Researcher: A methionine on one helix of the archaeal DNA-binding protein Mbur_0117 lies against the CDR3 loop of my starting nanobody.

The target sequence is MDDLEAIRQKRLAELQQQQSSPQNDAQAAYQQEQAQAERDEQVKAVLRQVMTPEARERLTRLRLSRKELVEQLESQLVMLAQNGRLQTKIDDEKLKVLLTQMQPQKRQTSITRM

The nanobody starts as QVQLQESGGGLVQPGGSLRLSCAASGFTSGIIVDSWVRQAPEKGLEWVSTIISALGQIYYKDSVKGRFTVSRDNAKNTLYLQMNSLKPEDAAQYYCARVTFERRGGRTHPVDLRGQGTQVTVSS

In silico complex, binder last:
């Protein structure tokens, strides 16, 4: 699947290869930034549809300390929503259950005070 | 090695009951989507029920609503299907199936798991 992304990038370069000017490089970078911004907005829109405001606020707070966990959950929610598997909004209580399940290693201190 | 193991199948008469179990081994991080599917000899794979227990979402095929109940015991990491009022049309090999997620190369990918199945036979 990484080969597919390489093919897409090659095709994009071929479509834009009218010249080697700095303007063409800047246009390619701008197009990549716009595509990322559009994906980010799509994720936000999906999350508004499938989560209550309280649940979204909890993710915002958690992102400050657990960014990777939050991004994993958001990706999974977006995929489930896009496949029609989320029929009710996820409230704060359901979010807490999900977060507990996504932390399968119990908090163990490697320091034993015994 | 099989990470999902079904049990509880058998032979029952029409109107009887069975409870299927699906024991899962290993850790699963993220959202867990568990399903029961079945396959009769003359038919392809048929979806029966899905549960996403963390989200309180449970779905059934129309023909089994009111007769089948899916549930999950998180502490035992076990999925159940209680089947009541069994009909000859319910006879099939029953599989539990699980969809989870993993990240590879910064992308989230679904991972599908399925057990080897347990046979349900309904006959007089």
């Amino acid at each position: 699947m990484d080969d597919l992304e390489a093919i897409r990038q090659k095709r994009l370069a071929e479509l834009q290869q009218q010249q080697s000017s700095p303007q063409n490089d800047a246009q390619a970078a701008y197009q990549q930034e716009q595509a990322q911004a559009e994906r980010d907005e799509q994720v936000k829109a999906v999350l508004r549809q499938v989560m209550t405001p309280e649940a979204r606020e909890r993710l915002t707070r958690l992102r400050l300390s657990r960014k990777e966990l939050v991004e994993q959950l958001e990706s999974q929610l977006v995929m489930l929503a896009q496949n029609g598997r989320l029929q009710t909004k996820i409230d704060d209580e359901k979010l807490k259950v999900l977060l507990t399940q996504m932390q399968p290693q119990k908090r163990q201190t490697s320091i034993t005070r015994m | 090695q099989v990470q999902l193991q079904e049990s509880g199948g058998g032979l029952v008469q029409p109107g009887g009951s069975l409870r299927l179990s699906c024991a899962a081994s290993g850790f699963t991080s993220g959202i867990i989507v568990d399903s029961w599917v079945r396959q009769a000899p003359e038919k392809g794979l048929e979806w029966v029920s899905t549960i996403i227990s963390a989200l309180g979402q449970i779905y059934y095929k129309d023909s089994v609503k009111g007769r089948f109940t899916v549930s999950r015991d998180n502490a035992k990491n076990t999925l159940y299907l209680q089947m009541n009022s069994l009909k000859p049309e319910d006879a099939a090999q029953y599989y539990c199936a699980r969809v989870t997620f993993e990240r590879r190369g910064g992308r989230t990918h679904p991972v599908d798991l399925r057990g080897q199945g347990t046979q349900v036979t309904v006959s007089s």

Modeller: That is target Met79, numbering each chain sequentially rather than by an antibody scheme. All structures and binding effects here are computed, not measured. Each design mutates the binder and is compared with the template, the best design so far.

Researcher: Does p.Gly56Asp/p.Val99Phe outperform the starting nanobody?

Modeller: Yes, it is predicted to, and it becomes the template. Neither old residue has a steady contact. Phe99 in CDR3 now rests against target Leu80 and Arg85, while Asp56 in CDR2 grazes target Lys94. The ring plausibly fills space that valine cannot reach, though either mutation could contribute.

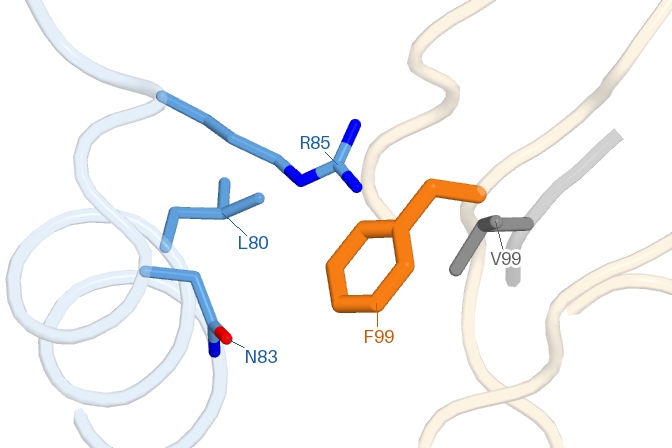
Mutation p.Val99Phe, with the old side chain gray, the new one orange, and target Leu80, Asn83 and Arg85 blue. In every panel, a dashed line is a polar contact in that particular model; a bond that most other predictions lack is treated as absent in the text.

Researcher: Would p.Ser29Val/p.Gly30Glu compromise the hold on the target?

Modeller: Yes, severely, in the prediction. In CDR1, Ser29 brushes target Gln72, and Gly30 brushes target Gln76 and Met102. The variant has no reliable placement, so crowding where the glycine sat is only a guess.

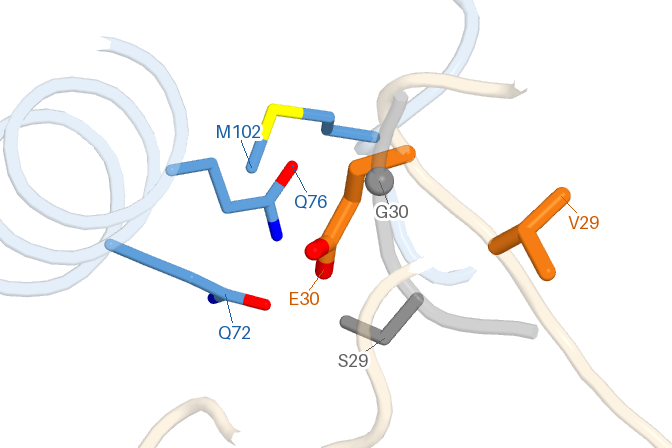
Mutations p.Ser29Val/p.Gly30Glu laid onto the template's pose, near target Gln72, Gln76 and Met102.

Researcher: Up, down or flat: how does p.Phe27Met/p.Arg103Lys/p.Asp112Asn affect binding?

Modeller: Down, as modelled. Binder position 27 loses its packing against target Lys106, and position 103 trades contact with target Gln72 for a salt bridge to Glu68. Asn112, like the aspartate, only skims target Arg85. The new charge pair apparently cannot cover the losses.

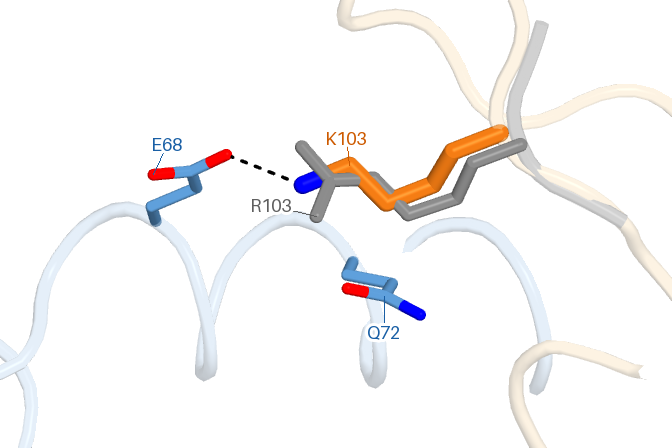
Mutation p.Arg103Lys with target Glu68 and Gln72.

Researcher: Estimate whether p.Ala54Val/p.Gln57Glu/p.Phe99Gly improves, impairs or maintains binding.

Modeller: It is expected to impair it greatly. Val54 adds target Val97 to its Leu98 contact, and Glu57 still hydrogen-bonds to target Thr88, but Gly99 gives up target Leu80 and Arg85. Removing the ring with nothing in its place is a likely cost.

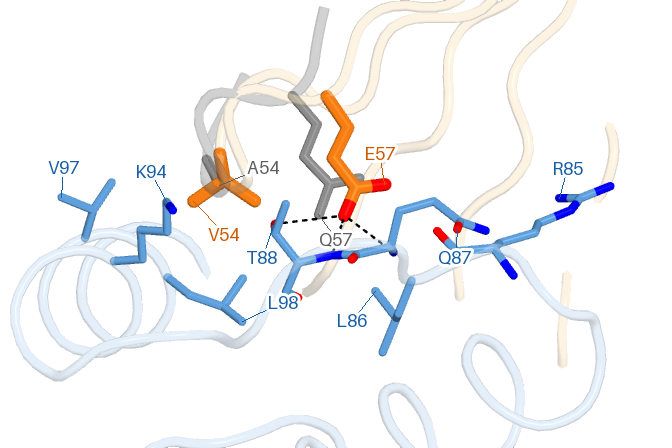
Mutations p.Ala54Val/p.Gln57Glu with target Thr88, Lys94, Val97 and Leu98.

Researcher: I'm considering ordering p.Gly30Ile/p.Ile52Leu/p.Leu55Arg. Does it bind better or worse?

Modeller: Far worse, by prediction, with no dependable pose. In the template's CDR2, Ile52 grazes target Arg85, and Leu55 nestles against target Ile90 and Leu98. A charged arginine probably suits that hydrophobic patch poorly, although bulk at binder position 30 may also hurt.

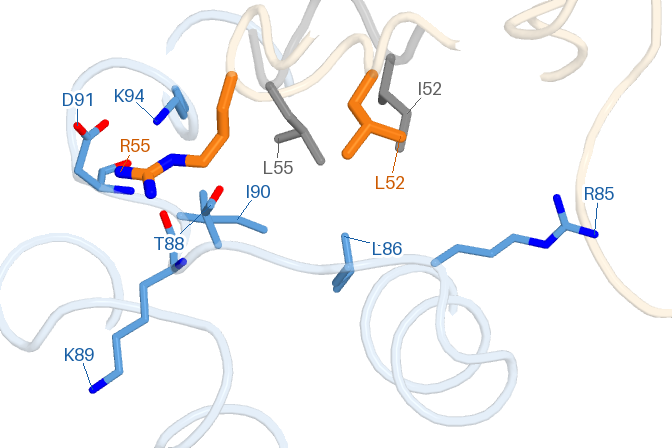
Mutations p.Ile52Leu/p.Leu55Arg laid onto the template's pose, near target Arg85, Ile90 and Lys94.

Researcher: Is p.Gln57Ser/p.Phe101Tyr/p.Thr108Ile harmful or helpful to the complex?

Modeller: Very harmful, as computed, and its pose is uncertain. Serine may be too short for Gln57's hydrogen bond to target Thr88. Tyrosine adds a hydroxyl where Phe101 meets target Gln76, Met79 and Leu80, and isoleucine enlarges a residue skimming the same helix. Their effects cannot be separated.

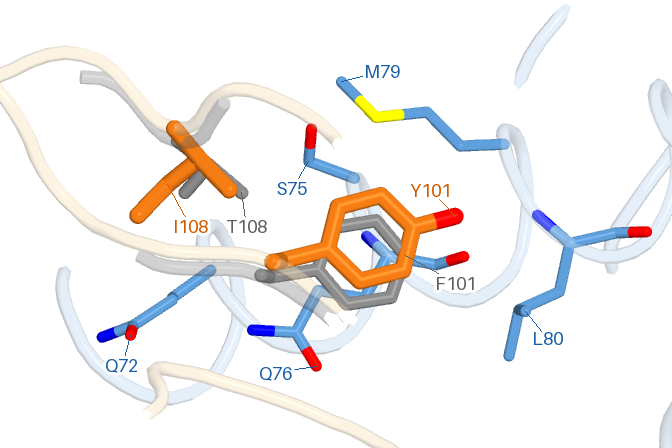
Mutations p.Phe101Tyr/p.Thr108Ile laid onto the template's pose, near target Gln76, Met79 and Leu80.

Researcher: Does p.Gly30Ala/p.Thr108Leu outperform the template?

Modeller: No, it is predicted to underperform badly. Both positions go from glancing contact to real packing, Ala30 against target Gln101 and Met102, Leu108 against target Gln72 and Gln76. However, binder Ile31 loses its backbone hydrogen bond to target Gln76 and its contact with Leu77, and binder Arg103 leaves target Gln72. The added bulk seems to dislodge its neighbours.

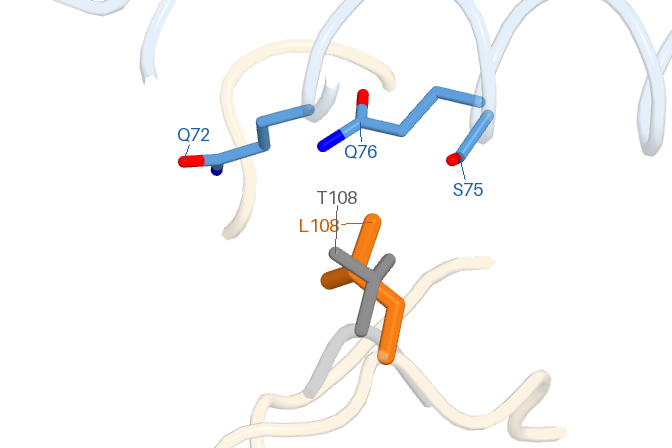
Mutation p.Thr108Leu with target Gln72, Ser75 and Gln76.

Researcher: Would p.Gln57Met/p.His109Ser/p.Asp112Glu compromise the hold?

Modeller: Unlikely; the predicted hold tightens, and this becomes the template. Met57 exchanges a hydrogen bond to target Thr88 for packing against Ile90 and Lys94. Glu112, one carbon longer, forms a salt bridge with target Arg85, which aspartate scarcely reached. Ser109 gains only a faint touch on target Asp3. Elsewhere, binder Ala54 gains a backbone hydrogen bond with target Leu98, and binder Tyr59 bonds to the backbone of target Gln87 and Thr88, though binder Ile31 leaves target Leu77. The credit belongs to the set.

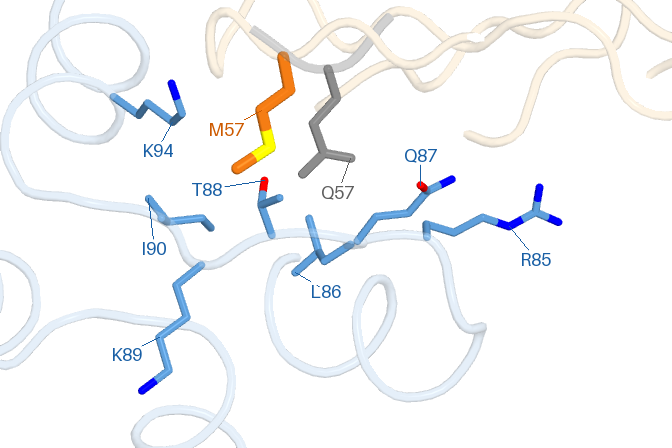
Mutation p.Gln57Met with target Thr88, Ile90 and Lys94.

Researcher: Up, down or flat for p.Ile31Arg/p.Arg107Thr/p.Glu112Arg?

Modeller: Sharply down in the prediction, without a trustworthy pose. Arginine replaces Ile31 beside the hydrophobic target Leu80 and Leu98, and Arg112 would face the like charge of target Arg85. Both look unfavorable, and binder Arg107's contact with target Asp2 is also at risk.

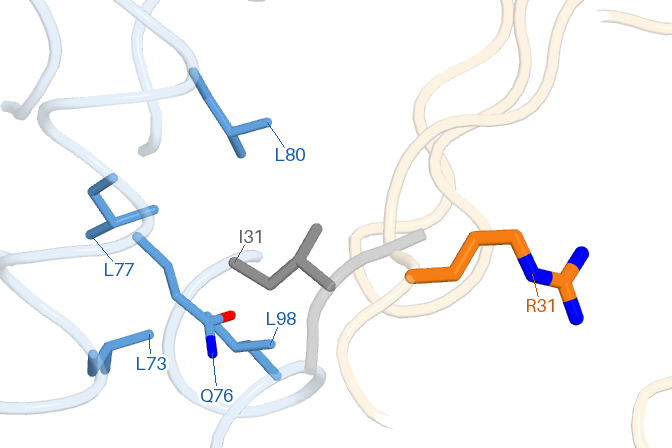
Mutation p.Ile31Arg laid onto the template's pose, near target Gln76, Leu80 and Leu98.

Researcher: Would you estimate that p.Met57Lys/p.Glu112Trp improves, impairs or maintains binding?

Modeller: It heavily impairs modelled binding, and no clear pose emerges. Lysine would bring positive charge where Met57 meets target Ile90 and Lys94, and tryptophan cannot keep the salt bridge to target Arg85.

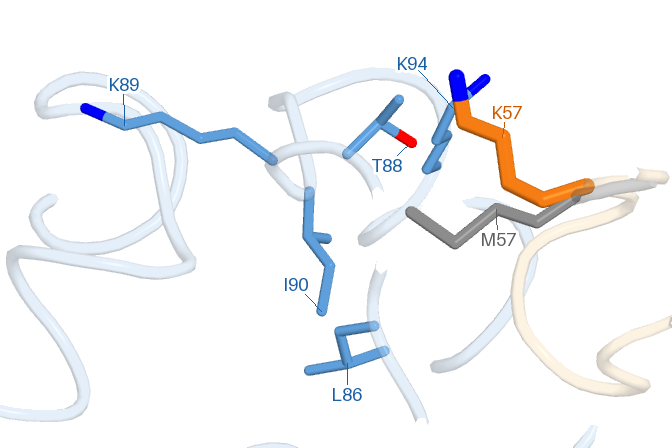
Mutation p.Met57Lys laid onto the template's pose, near target Ile90 and Lys94.

Researcher: If I order p.Leu55His/p.Tyr59Arg, should I expect better or worse binding?

Modeller: Much worse is the prediction, and the binder cannot be placed with confidence. Histidine is probably too polar for Leu55's seat on target Ile90 and Leu98, and arginine may not reproduce Tyr59's packing and hydrogen bonds along target Gln87 and Thr88.

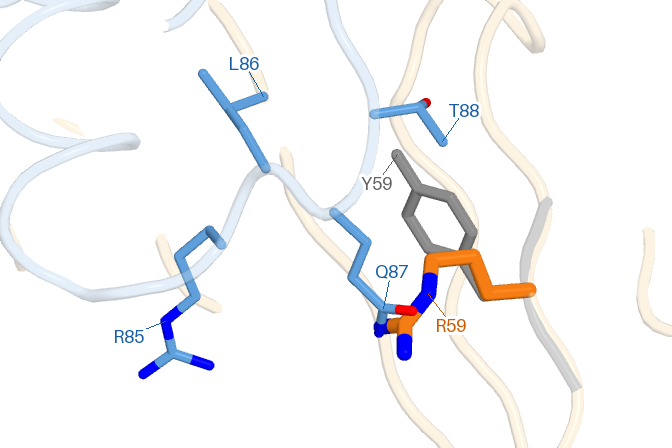
Mutation p.Tyr59Arg laid onto the template's pose, near target Gln87 and Thr88.

Researcher: Is p.Met57Glu/p.Phe99Pro/p.Glu112Asp harmful or helpful?

Modeller: Neither; it is computed as roughly neutral, so the template stays. The pose shifts. Glu57 pairs with target Lys94, and Asp112 reaches target Arg85 and Met79. Pro99 sits against target Gln76, Met79 and Leu80, with a backbone hydrogen bond to Gln76. Binder Ile31 swaps target Leu80 for Leu73, Gln76 and Met102, while binder Ala54 loses its backbone bond and Leu55 leaves target Ile90. Gains and losses appear to cancel.

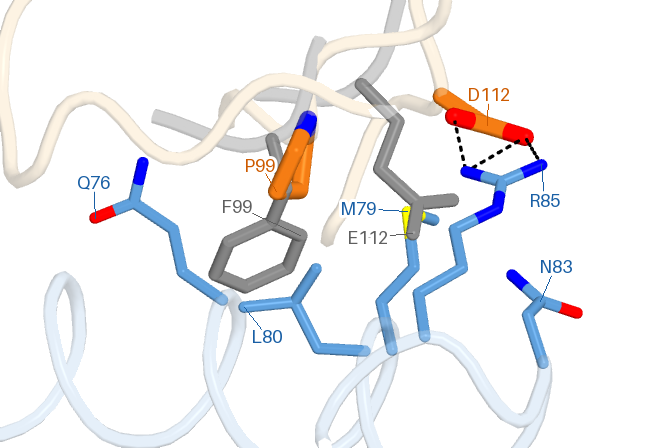
Mutations p.Phe99Pro/p.Glu112Asp, with the old binder laid onto the new pose, near target Gln76, Met79, Leu80 and Arg85.

Researcher: Does p.Leu55Glu/p.Met57Glu/p.Arg107Asn outperform the template?

Modeller: No, predicted binding falls far below it, with no settled pose. Glu57 is tolerated in the previous design, so suspicion falls on a charge replacing Leu55 against target Ile90 and Leu98. Removing Arg107 from beside target Asp2 could also matter.

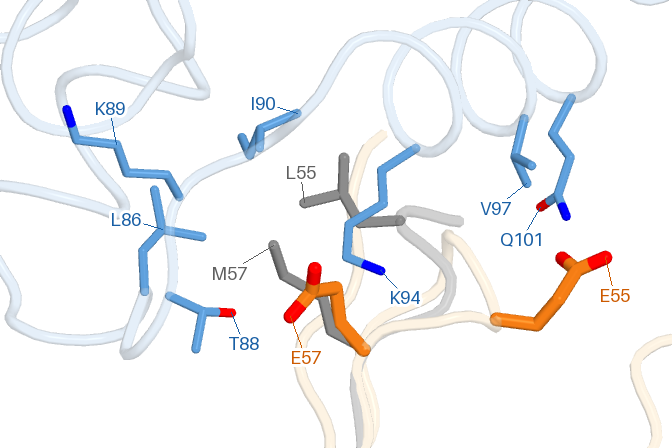
Mutations p.Leu55Glu/p.Met57Glu laid onto the template's pose, near target Ile90, Lys94 and Val97.

Researcher: Would p.Tyr59Leu/p.Phe99Asp compromise the hold?

Modeller: Yes, the expected loss is large, and the pose is unresolved. Leucine lacks Tyr59's hydroxyl for bonding to target Gln87 and Thr88. Aspartate might pair with target Arg85, but seems a poor substitute for Phe99 against target Leu80.

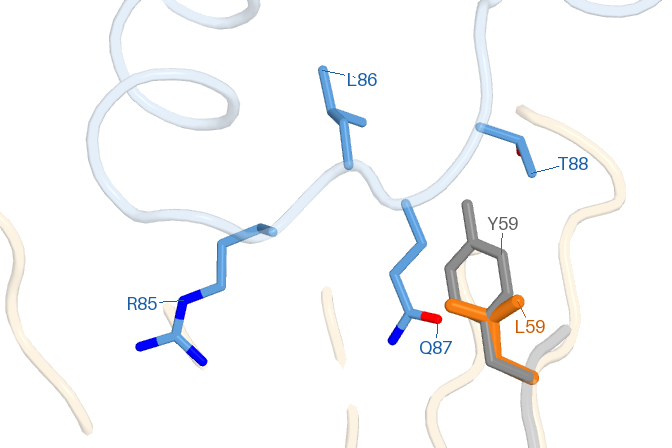
Mutation p.Tyr59Leu laid onto the template's pose, near target Gln87 and Thr88.

Researcher: Is binding up, down or flat with p.Ala54Ile/p.Tyr59Ser?

Modeller: Down, as predicted. Ile54 touches target Val97, Leu98 and Gln101 but lacks alanine's backbone bond. Ser59 hardly reaches target Gln87 and loses tyrosine's hydrogen bonds, while binder Met57 leaves target Ile90. Extra packing apparently does not repay those losses.

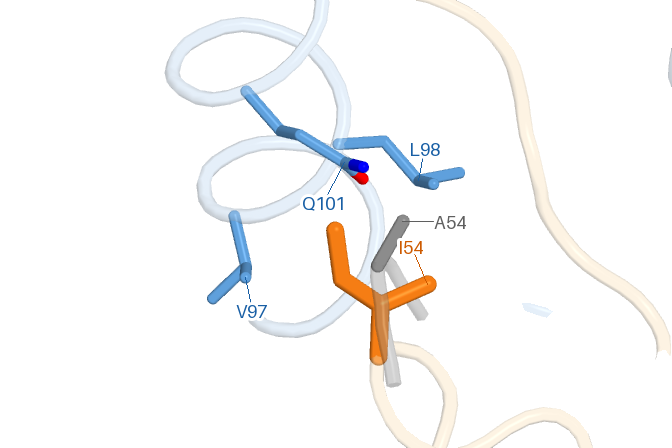
Mutation p.Ala54Ile with target Val97, Leu98 and Gln101.

Researcher: Does p.Tyr59Asn/p.Phe99Met improve, impair or maintain binding?

Modeller: It is expected to impair it. Asn59 keeps only the packing against target Gln87, and Met99 merely brushes target Leu80 and Arg85. The pose shifts: binder Ile31 gains target Leu73, Gln76 and Leu77, but the binder loses Ala54's backbone bond and Met57's packing. The rings may help hold CDR2 in position.

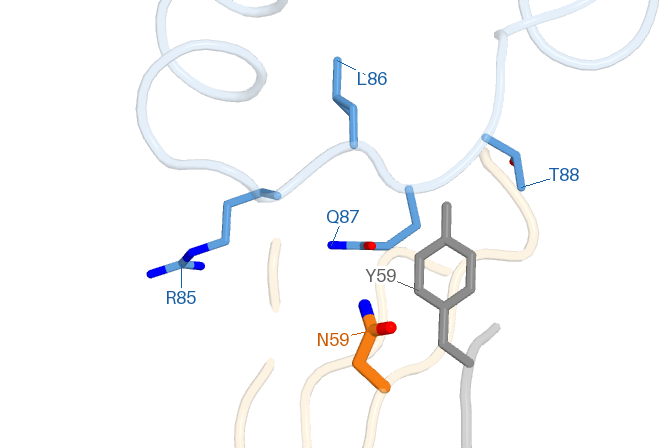
Mutation p.Tyr59Asn with the target loop from Arg85 to Thr88.

Researcher: Before I order p.Ala54Pro/p.Phe99Tyr/p.Ser109Arg, does it bind better or worse?

Modeller: Neither; predicted binding is about the same, and the template stays. Tyr99 keeps the ring against target Leu80 and Arg85 and hydrogen-bonds to Asn83. Pro54 contacts target Leu98 and Gln101 but loses the backbone bond, perhaps offsetting that gain. Arg109 finds no steady partner.

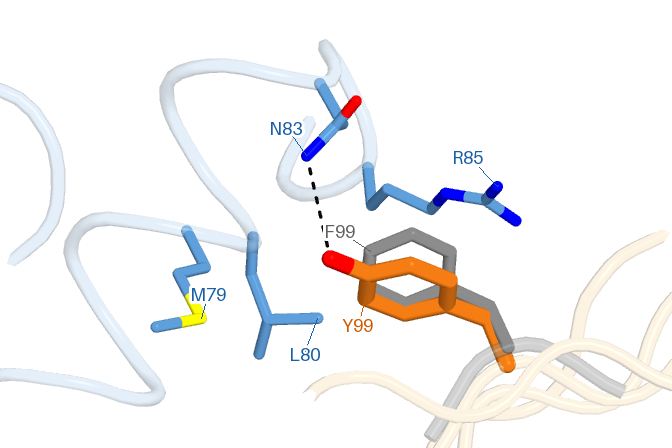
Mutation p.Phe99Tyr with target Leu80, Asn83 and Arg85.

Researcher: Is p.Leu55Trp/p.Thr108Lys harmful or helpful?

Modeller: Very harmful, as modelled, with no credible pose. Tryptophan is hydrophobic but may be too large for Leu55's place against target Ile90 and Leu98. Lysine also adds length and charge where Thr108 only skims target Asp2, Asp3, Gln76 and Met79.

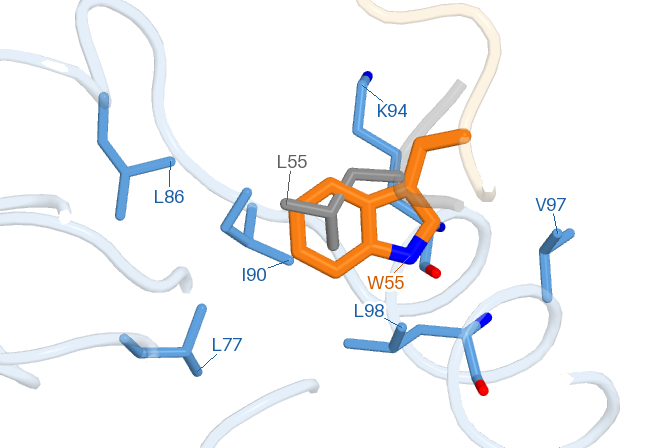
Mutation p.Leu55Trp with target Leu77, Ile90 and Leu98.

Researcher: Which design is best overall?

Modeller: The one carrying p.Gly56Asp/p.Gln57Met/p.Val99Phe/p.His109Ser/p.Asp112Glu. It is predicted to bind far better than the start, with moderate confidence in its interface.

Its sequence is QVQLQESGGGLVQPGGSLRLSCAASGFTSGIIVDSWVRQAPEKGLEWVSTIISALDMIYYKDSVKGRFTVSRDNAKNTLYLQMNSLKPEDAAQYYCARFTFERRGGRTSPVELRGQGTQVTVSS

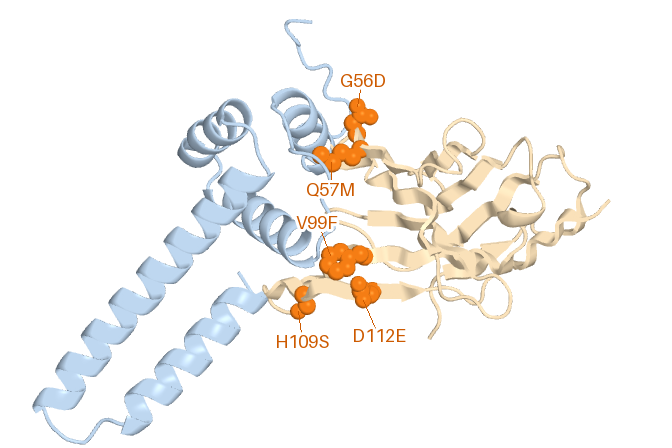
The final complex, with the target pale blue, the binder pale orange, and side chains that differ from the start as orange spheres.

Researcher: What does this target want from a binder?

Modeller: The predictions favor hydrophobic cover for its helices: binder Ile31 on target Leu80 and Leu98, binder Leu55 on target Ile90 and Leu98, and binder Met57 on target Ile90 and Lys94. In CDR3, they favor Phe101 over target Met79 and Leu80, and phenylalanine or tyrosine at 99 against target Leu80 and Arg85. The target's loop suits polar partners, with binder Tyr59 bonding to target Gln87 and Thr88, and binder Glu112 pairing with target Arg85. A shifted pose with binder Glu57, Pro99 and Asp112 does about as well.

On the binder, they favor preserving Ile31's backbone bond to target Gln76, and avoiding added bulk at 30 and 108, charge at 31, polar or oversized residues at 55, and loss of the tyrosine at 59 or the acid at 112. Every design combines mutations, so each of these preferences remains an inference.